The target is the NFACT RNA-binding domain-containing protein from Megamimivirinae.

Target sequence: MDTKLVKNIVSMDTLQTLINQYAPAMDTSTIFTARFLLGRNADNNWDIYKASNQTDTIFHLDKFPSPYVIINVSIENLTSQQIMVAALLCKLKSKYKSLNNIGVLYTPVSNTLLGSKPGSFIINSNHKKCVINV

Starting nanobody binder, numbered sequentially along its chain: QVQLQESGGGLEQPGGSLRLSCATSGVTDIILIRGWYRQAPGKQRELVATFTILGDKDYADFVEGRFTISRDNAKNTVYLQMNGLRPEDTAVYYCHANIFNPRKVITVRYWGQGTQVTVSS

All structures and binding outcomes described here are computed predictions, not measurements.

The first candidate makes the substitution L54→V in the binder's CDR2, where leucine rests against target helix residues L18 and L92. What is the expected change in affinity? A large decrease, and no reliable bound arrangement emerges. Valine is also hydrophobic, but it may be too short to fill the space between these leucines. The starting design remains the current lead.

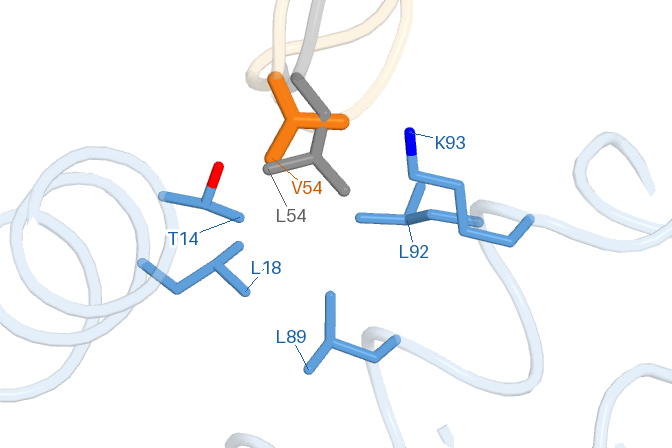
L54→V, with the old side chain in gray, the new one in orange, and target T14, L18, L89, L92 and K93 in blue. Dashes in these pictures mark polar contacts in a single prediction; a bond that most other predictions lack is treated as absent in the text.

Binder I30 in CDR1 lies against target Q21 and Y22, while V105 in CDR3 only grazes target N101, I132 and N133. Which way does predicted binding move with I30→M and V105→T? Upward, and this candidate becomes the current lead. M30 keeps the old contacts and adds target L88, and T105 settles against target I132, although binder L32 loses target L92. Methionine's longer, flexible chain may suit this helical surface, but either substitution could be responsible.

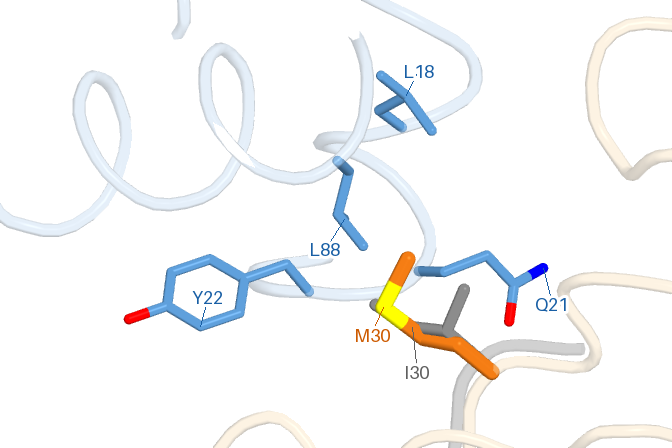
I30→M beside target L18, Q21, Y22 and L88.

Binder I33 in CDR1 touches target K97. In CDR3, T105 touches target I132, and T107 rests on target N100 while its backbone hydrogen-bonds to target N101. Does combining I33→L, T105→H and T107→E favour binding or disfavour it? The prediction disfavours it, so the current lead stands. H105 adds a hydrogen bond to the backbone of target N133, and E107 gains a salt bridge with target K91 and further hydrogen bonds. However, L33 only brushes target K97 and S98, and binder N98 loses its hydrogen bond to target N100. These losses may outweigh the gains.

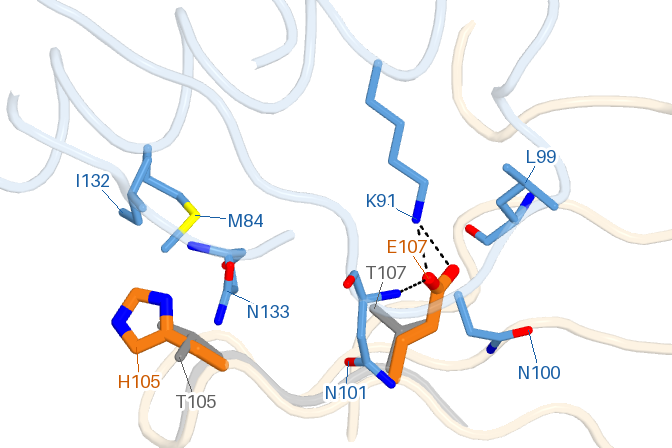
T107→E and T105→H near target K91, N100, N101, I132 and N133.

What is the modelled binding consequence of D56→N, at a binder CDR2 aspartate that forms a salt bridge with target K93? Greatly reduced binding, with no dependable complex, so the aspartate stays. Asparagine is nearly the same size but neutral, which suggests that the negative charge is what matters beside this lysine.

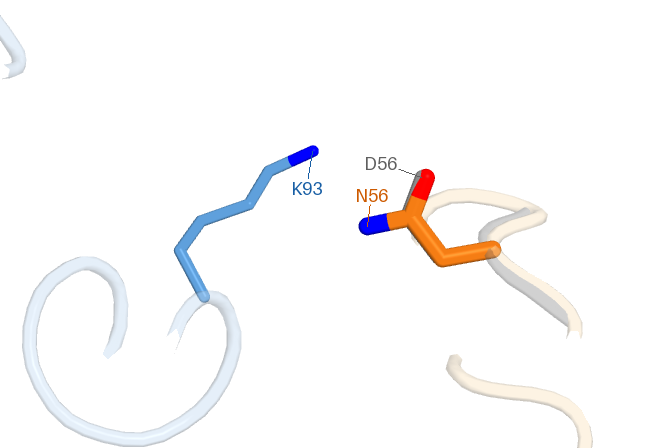
D56→N, overlaid on the earlier design's pose, with target K93.

In CDR1, M30→I replaces the binder methionine touching target Q21, Y22 and L88. In CDR3, N101→K changes a binder residue with no steady contact, and T107→D changes the one beside target N100 and N101. Would this candidate bind more weakly than the current lead, or more strongly? Much more weakly, by prediction, and it is dropped. D107 forms a salt bridge with target K91, while binder K101 finds no lasting partner. Binder L32 and I53 gain contacts, but I30 and F100 lose target L88, and binder N98 loses its hydrogen bond to target N100. An acid at 107 may disturb its neighbours, though its effect is not isolated.

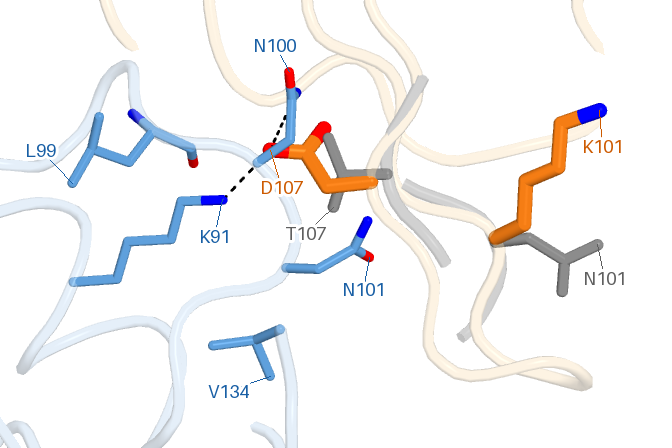
Binder T107→D and N101→K with target K91, L99, N100, N101 and V134.

What affinity change is expected from L32→Y, at the binder CDR1 leucine that leans on target L88? A steep decrease. The candidate cannot be placed on the target with confidence, and leucine is retained. Tyrosine's bulky ring and polar hydroxyl probably fit poorly against this hydrophobic stretch of helix.

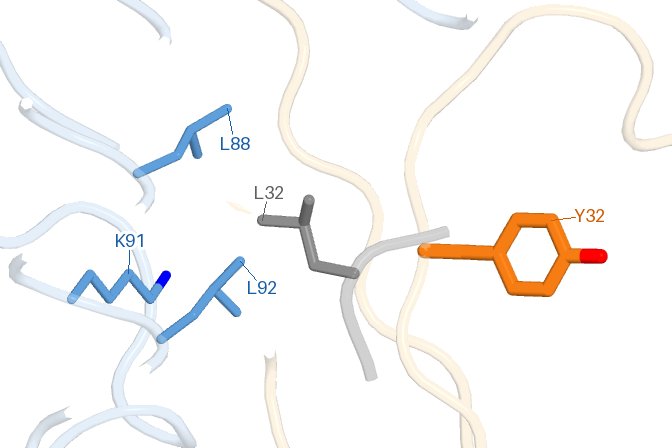
L32→Y, overlaid on the earlier design's pose, with target L88, K91 and L92.

Binder D58 in CDR2 forms a salt bridge with target loop residue K97. In which direction does computed binding move with D58→A? Sharply downward, with no convincing bound structure, so D58 is kept. Alanine has no charge to offer the lysine, suggesting that this salt bridge also anchors the binder.

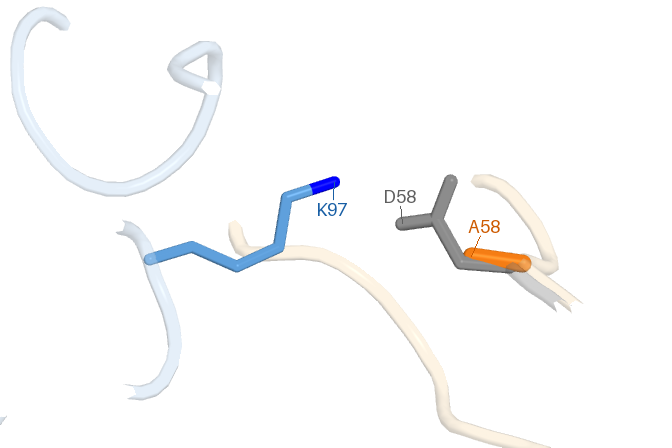
D58→A, overlaid on the earlier design's pose, with target K97.

In the binder's CDR3, N98 hydrogen-bonds to target N100 and the backbone of target S98, F100 covers target M84, L88 and V134, and R109 also bonds to that S98 backbone. Do N98→K, F100→Y and R109→Y together favour predicted binding or disfavour it? They strongly disfavour it, and none is kept. Both tyrosines preserve the old interactions and add others, and binder T52 gains target K97. Yet K98 merely rests against target S98, and binder T107 no longer lies against target N100. Losing the asparagine's hydrogen bonds is a plausible cause, though not a proven one.

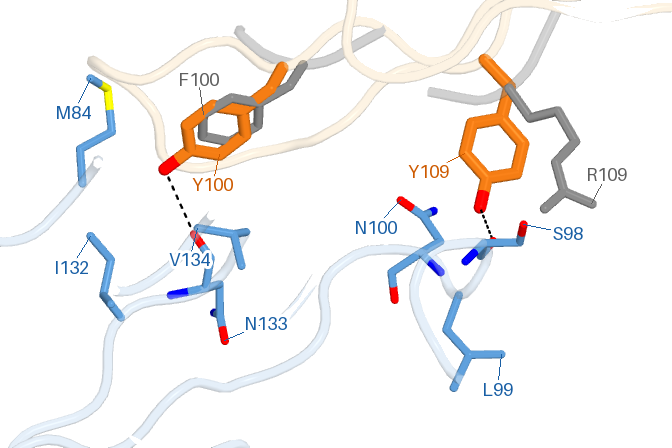
F100→Y and R109→Y near target M84, S98, N100, N133 and V134.

Binder I33 in CDR1 meets target K97, while in CDR3, F100 meets target M84, L88 and V134, and T107 meets target N100 and N101. What do I33→V, F100→L and T107→S mean for binding? It is predicted to be enhanced, and all three enter the current lead. V33 holds target K97, L100 holds target V134, and S107 adds hydrogen bonds to the target backbone at N101 and V134. Binder L32, T52 and I53 gain target K91, K97 and L92, respectively, although binder N98 loses its bond to target N100. Smaller side chains may let the loops seat more closely, but the credit belongs to the set.

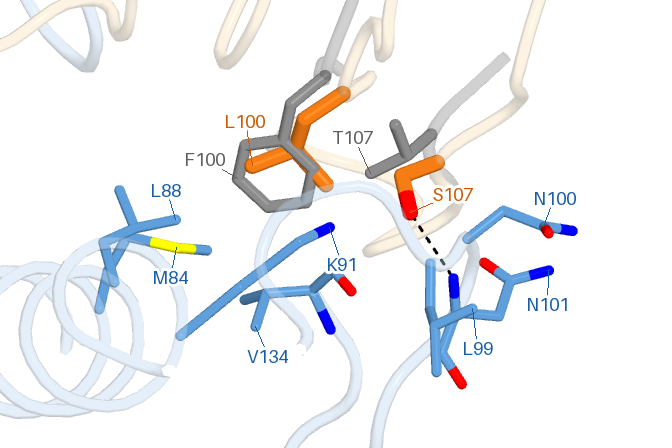
T107→S and F100→L near target M84, L88, K91, N100, N101 and V134.

Binder R109 in CDR3 now lies against target S98. Is the R109→G candidate expected to bind more weakly than the current lead, or more strongly? More strongly, and it takes over as the current lead. The glycine backbone hydrogen-bonds to target N100, while binder N98 regains its own bond to that residue and settles against target S98. Removing a long, positive side chain may let CDR3 fit this target loop better.

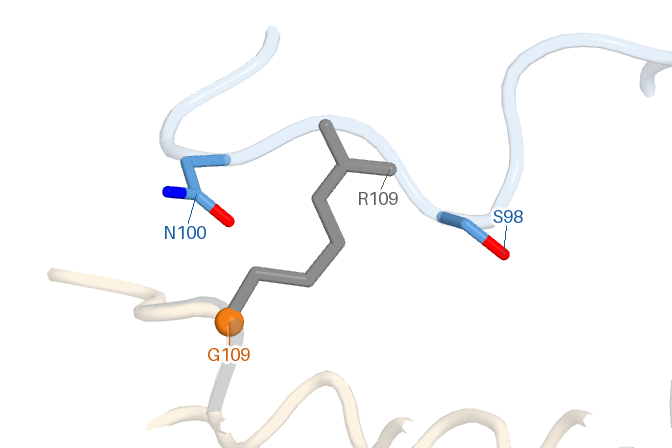
R109→G beside target S98 and N100.

What is the expected affinity change for G109→I, at the binder CDR3 glycine whose backbone bonds to target N100? A decrease, so glycine stays. I109 touches target N100 without the backbone bond. Binder N98 trades its bond to target N100 for one to the backbone of target S98, and binder S107 loses a bond to target K91. A branched side chain here seems to shift the surrounding hydrogen-bond network.

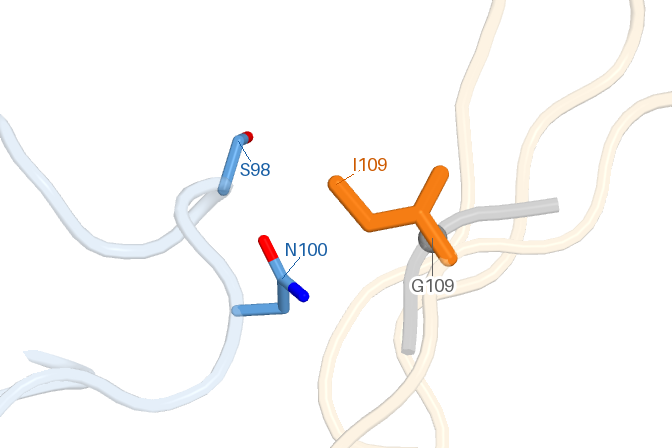
G109→I beside target S98 and N100.

Binder V33 in CDR1 contacts target K97, and D56 in CDR2 pairs with target K93. Where does modelled binding go with V33→Q and D56→L? Far downward, with no trustworthy complex, and the current lead is unchanged. Losing the charge at 56 could suffice, as D56→N suggests, so glutamine's contribution is unknown.

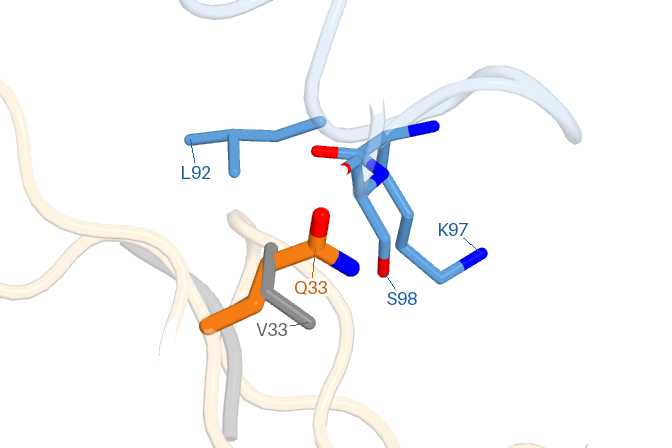
V33→Q, overlaid on the earlier design's pose, with target L92, K97 and S98.

In the binder's CDR2, T50 skims target K97 and S98, while D56 and D58 form salt bridges with target K93 and K97. Do T50→I, D56→G and D58→S favour binding or disfavour it? They are predicted to disfavour it heavily and are discarded. No settled binding arrangement appears, probably because neither glycine nor serine can balance a lysine's charge.

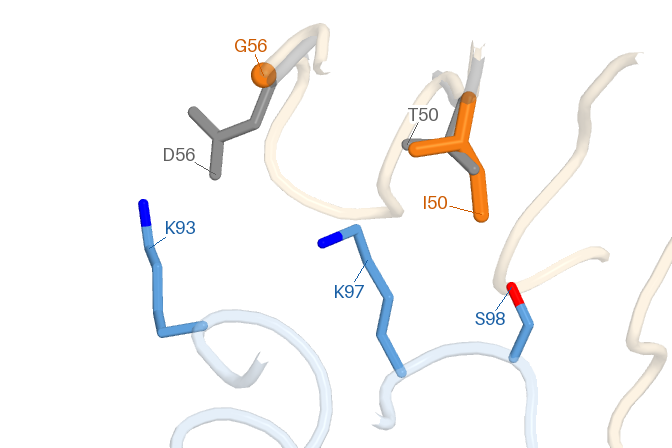
T50→I and D56→G, overlaid on the earlier design's pose, with target K93, K97 and S98.

What is the computed binding consequence of T50→I with D56→P, which alter CDR2's light contact with target K97 and S98 and its salt bridge to target K93? Much reduced binding and no reliable placement, so neither is adopted. Keeping binder D58 is not enough. Proline removes the charge at 56 and may distort the loop, while the effect of I50 cannot be separated out.

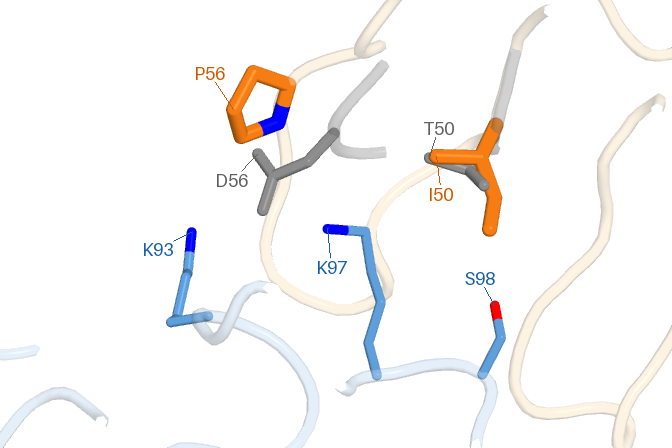
T50→I and D56→P, overlaid on the earlier design's pose, with target K93, K97 and S98.

Binder L54 in CDR2 now nestles among target T14, T17, L18 and L92. In CDR3, S107 hydrogen-bonds to target K91, N101 and V134, and V108 grazes target N100. Would L54→V, S107→M and V108→T give weaker or stronger binding than the current lead? Far weaker, in the prediction, and they are set aside. V54 loses target T17 and L92, M107 replaces serine's side-chain hydrogen bonds with packing, and T108 remains peripheral. Binder L32 and N98 also lose interactions with target K91, and binder I53 loses target L92. Valine is a likely contributor, given its effect alone.

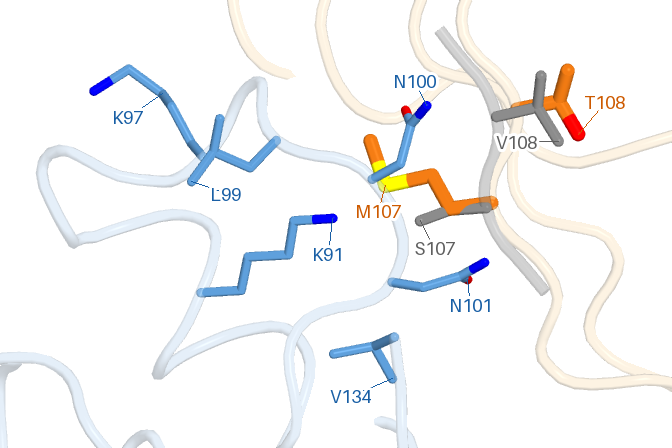
S107→M and V108→T near target K91, N100, N101 and V134.

The best design overall carries I30→M, I33→V, F100→L, V105→T, T107→S and R109→G. It is predicted to bind far better than the starting design, through a confidently modelled interface.

Final sequence: QVQLQESGGGLEQPGGSLRLSCATSGVTDMILVRGWYRQAPGKQRELVATFTILGDKDYADFVEGRFTISRDNAKNTVYLQMNGLRPEDTAVYYCHANILNPRKTISVGYWGQGTQVTVSS

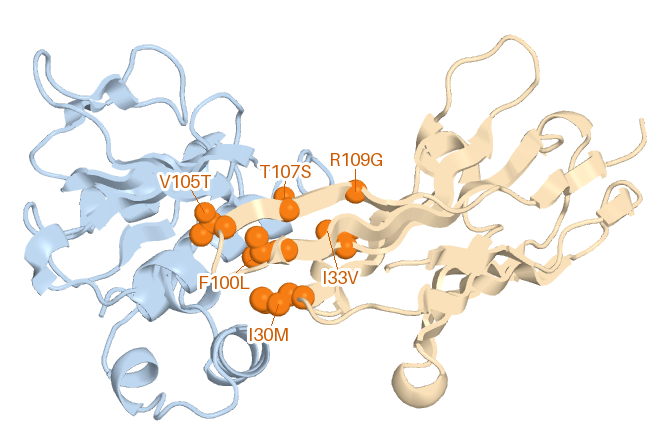
The whole final complex, with the target in pale blue, the binder in pale orange, and side chains that differ from the start as orange spheres.

Against this target, the predictions favour aspartates at binder positions 56 and 58, facing target K93 and K97, and leucines at binder positions 32 and 54, against the target's helices. They also favour glycine at binder 109, beside the target loop containing S98 and N100. Single substitutions support each of these choices. Evidence from combinations is less certain, but points to methionine at binder 30, smaller hydrophobic residues at 33 and 100, asparagine at 98, and small hydroxyl-bearing residues at 105 and 107. The predictions argue against neutralising either aspartate, shortening L54, placing tyrosine at 32 or adding bulk at 109. More tentatively, they discourage acidic or long side chains at 107, even when these offer a new salt bridge.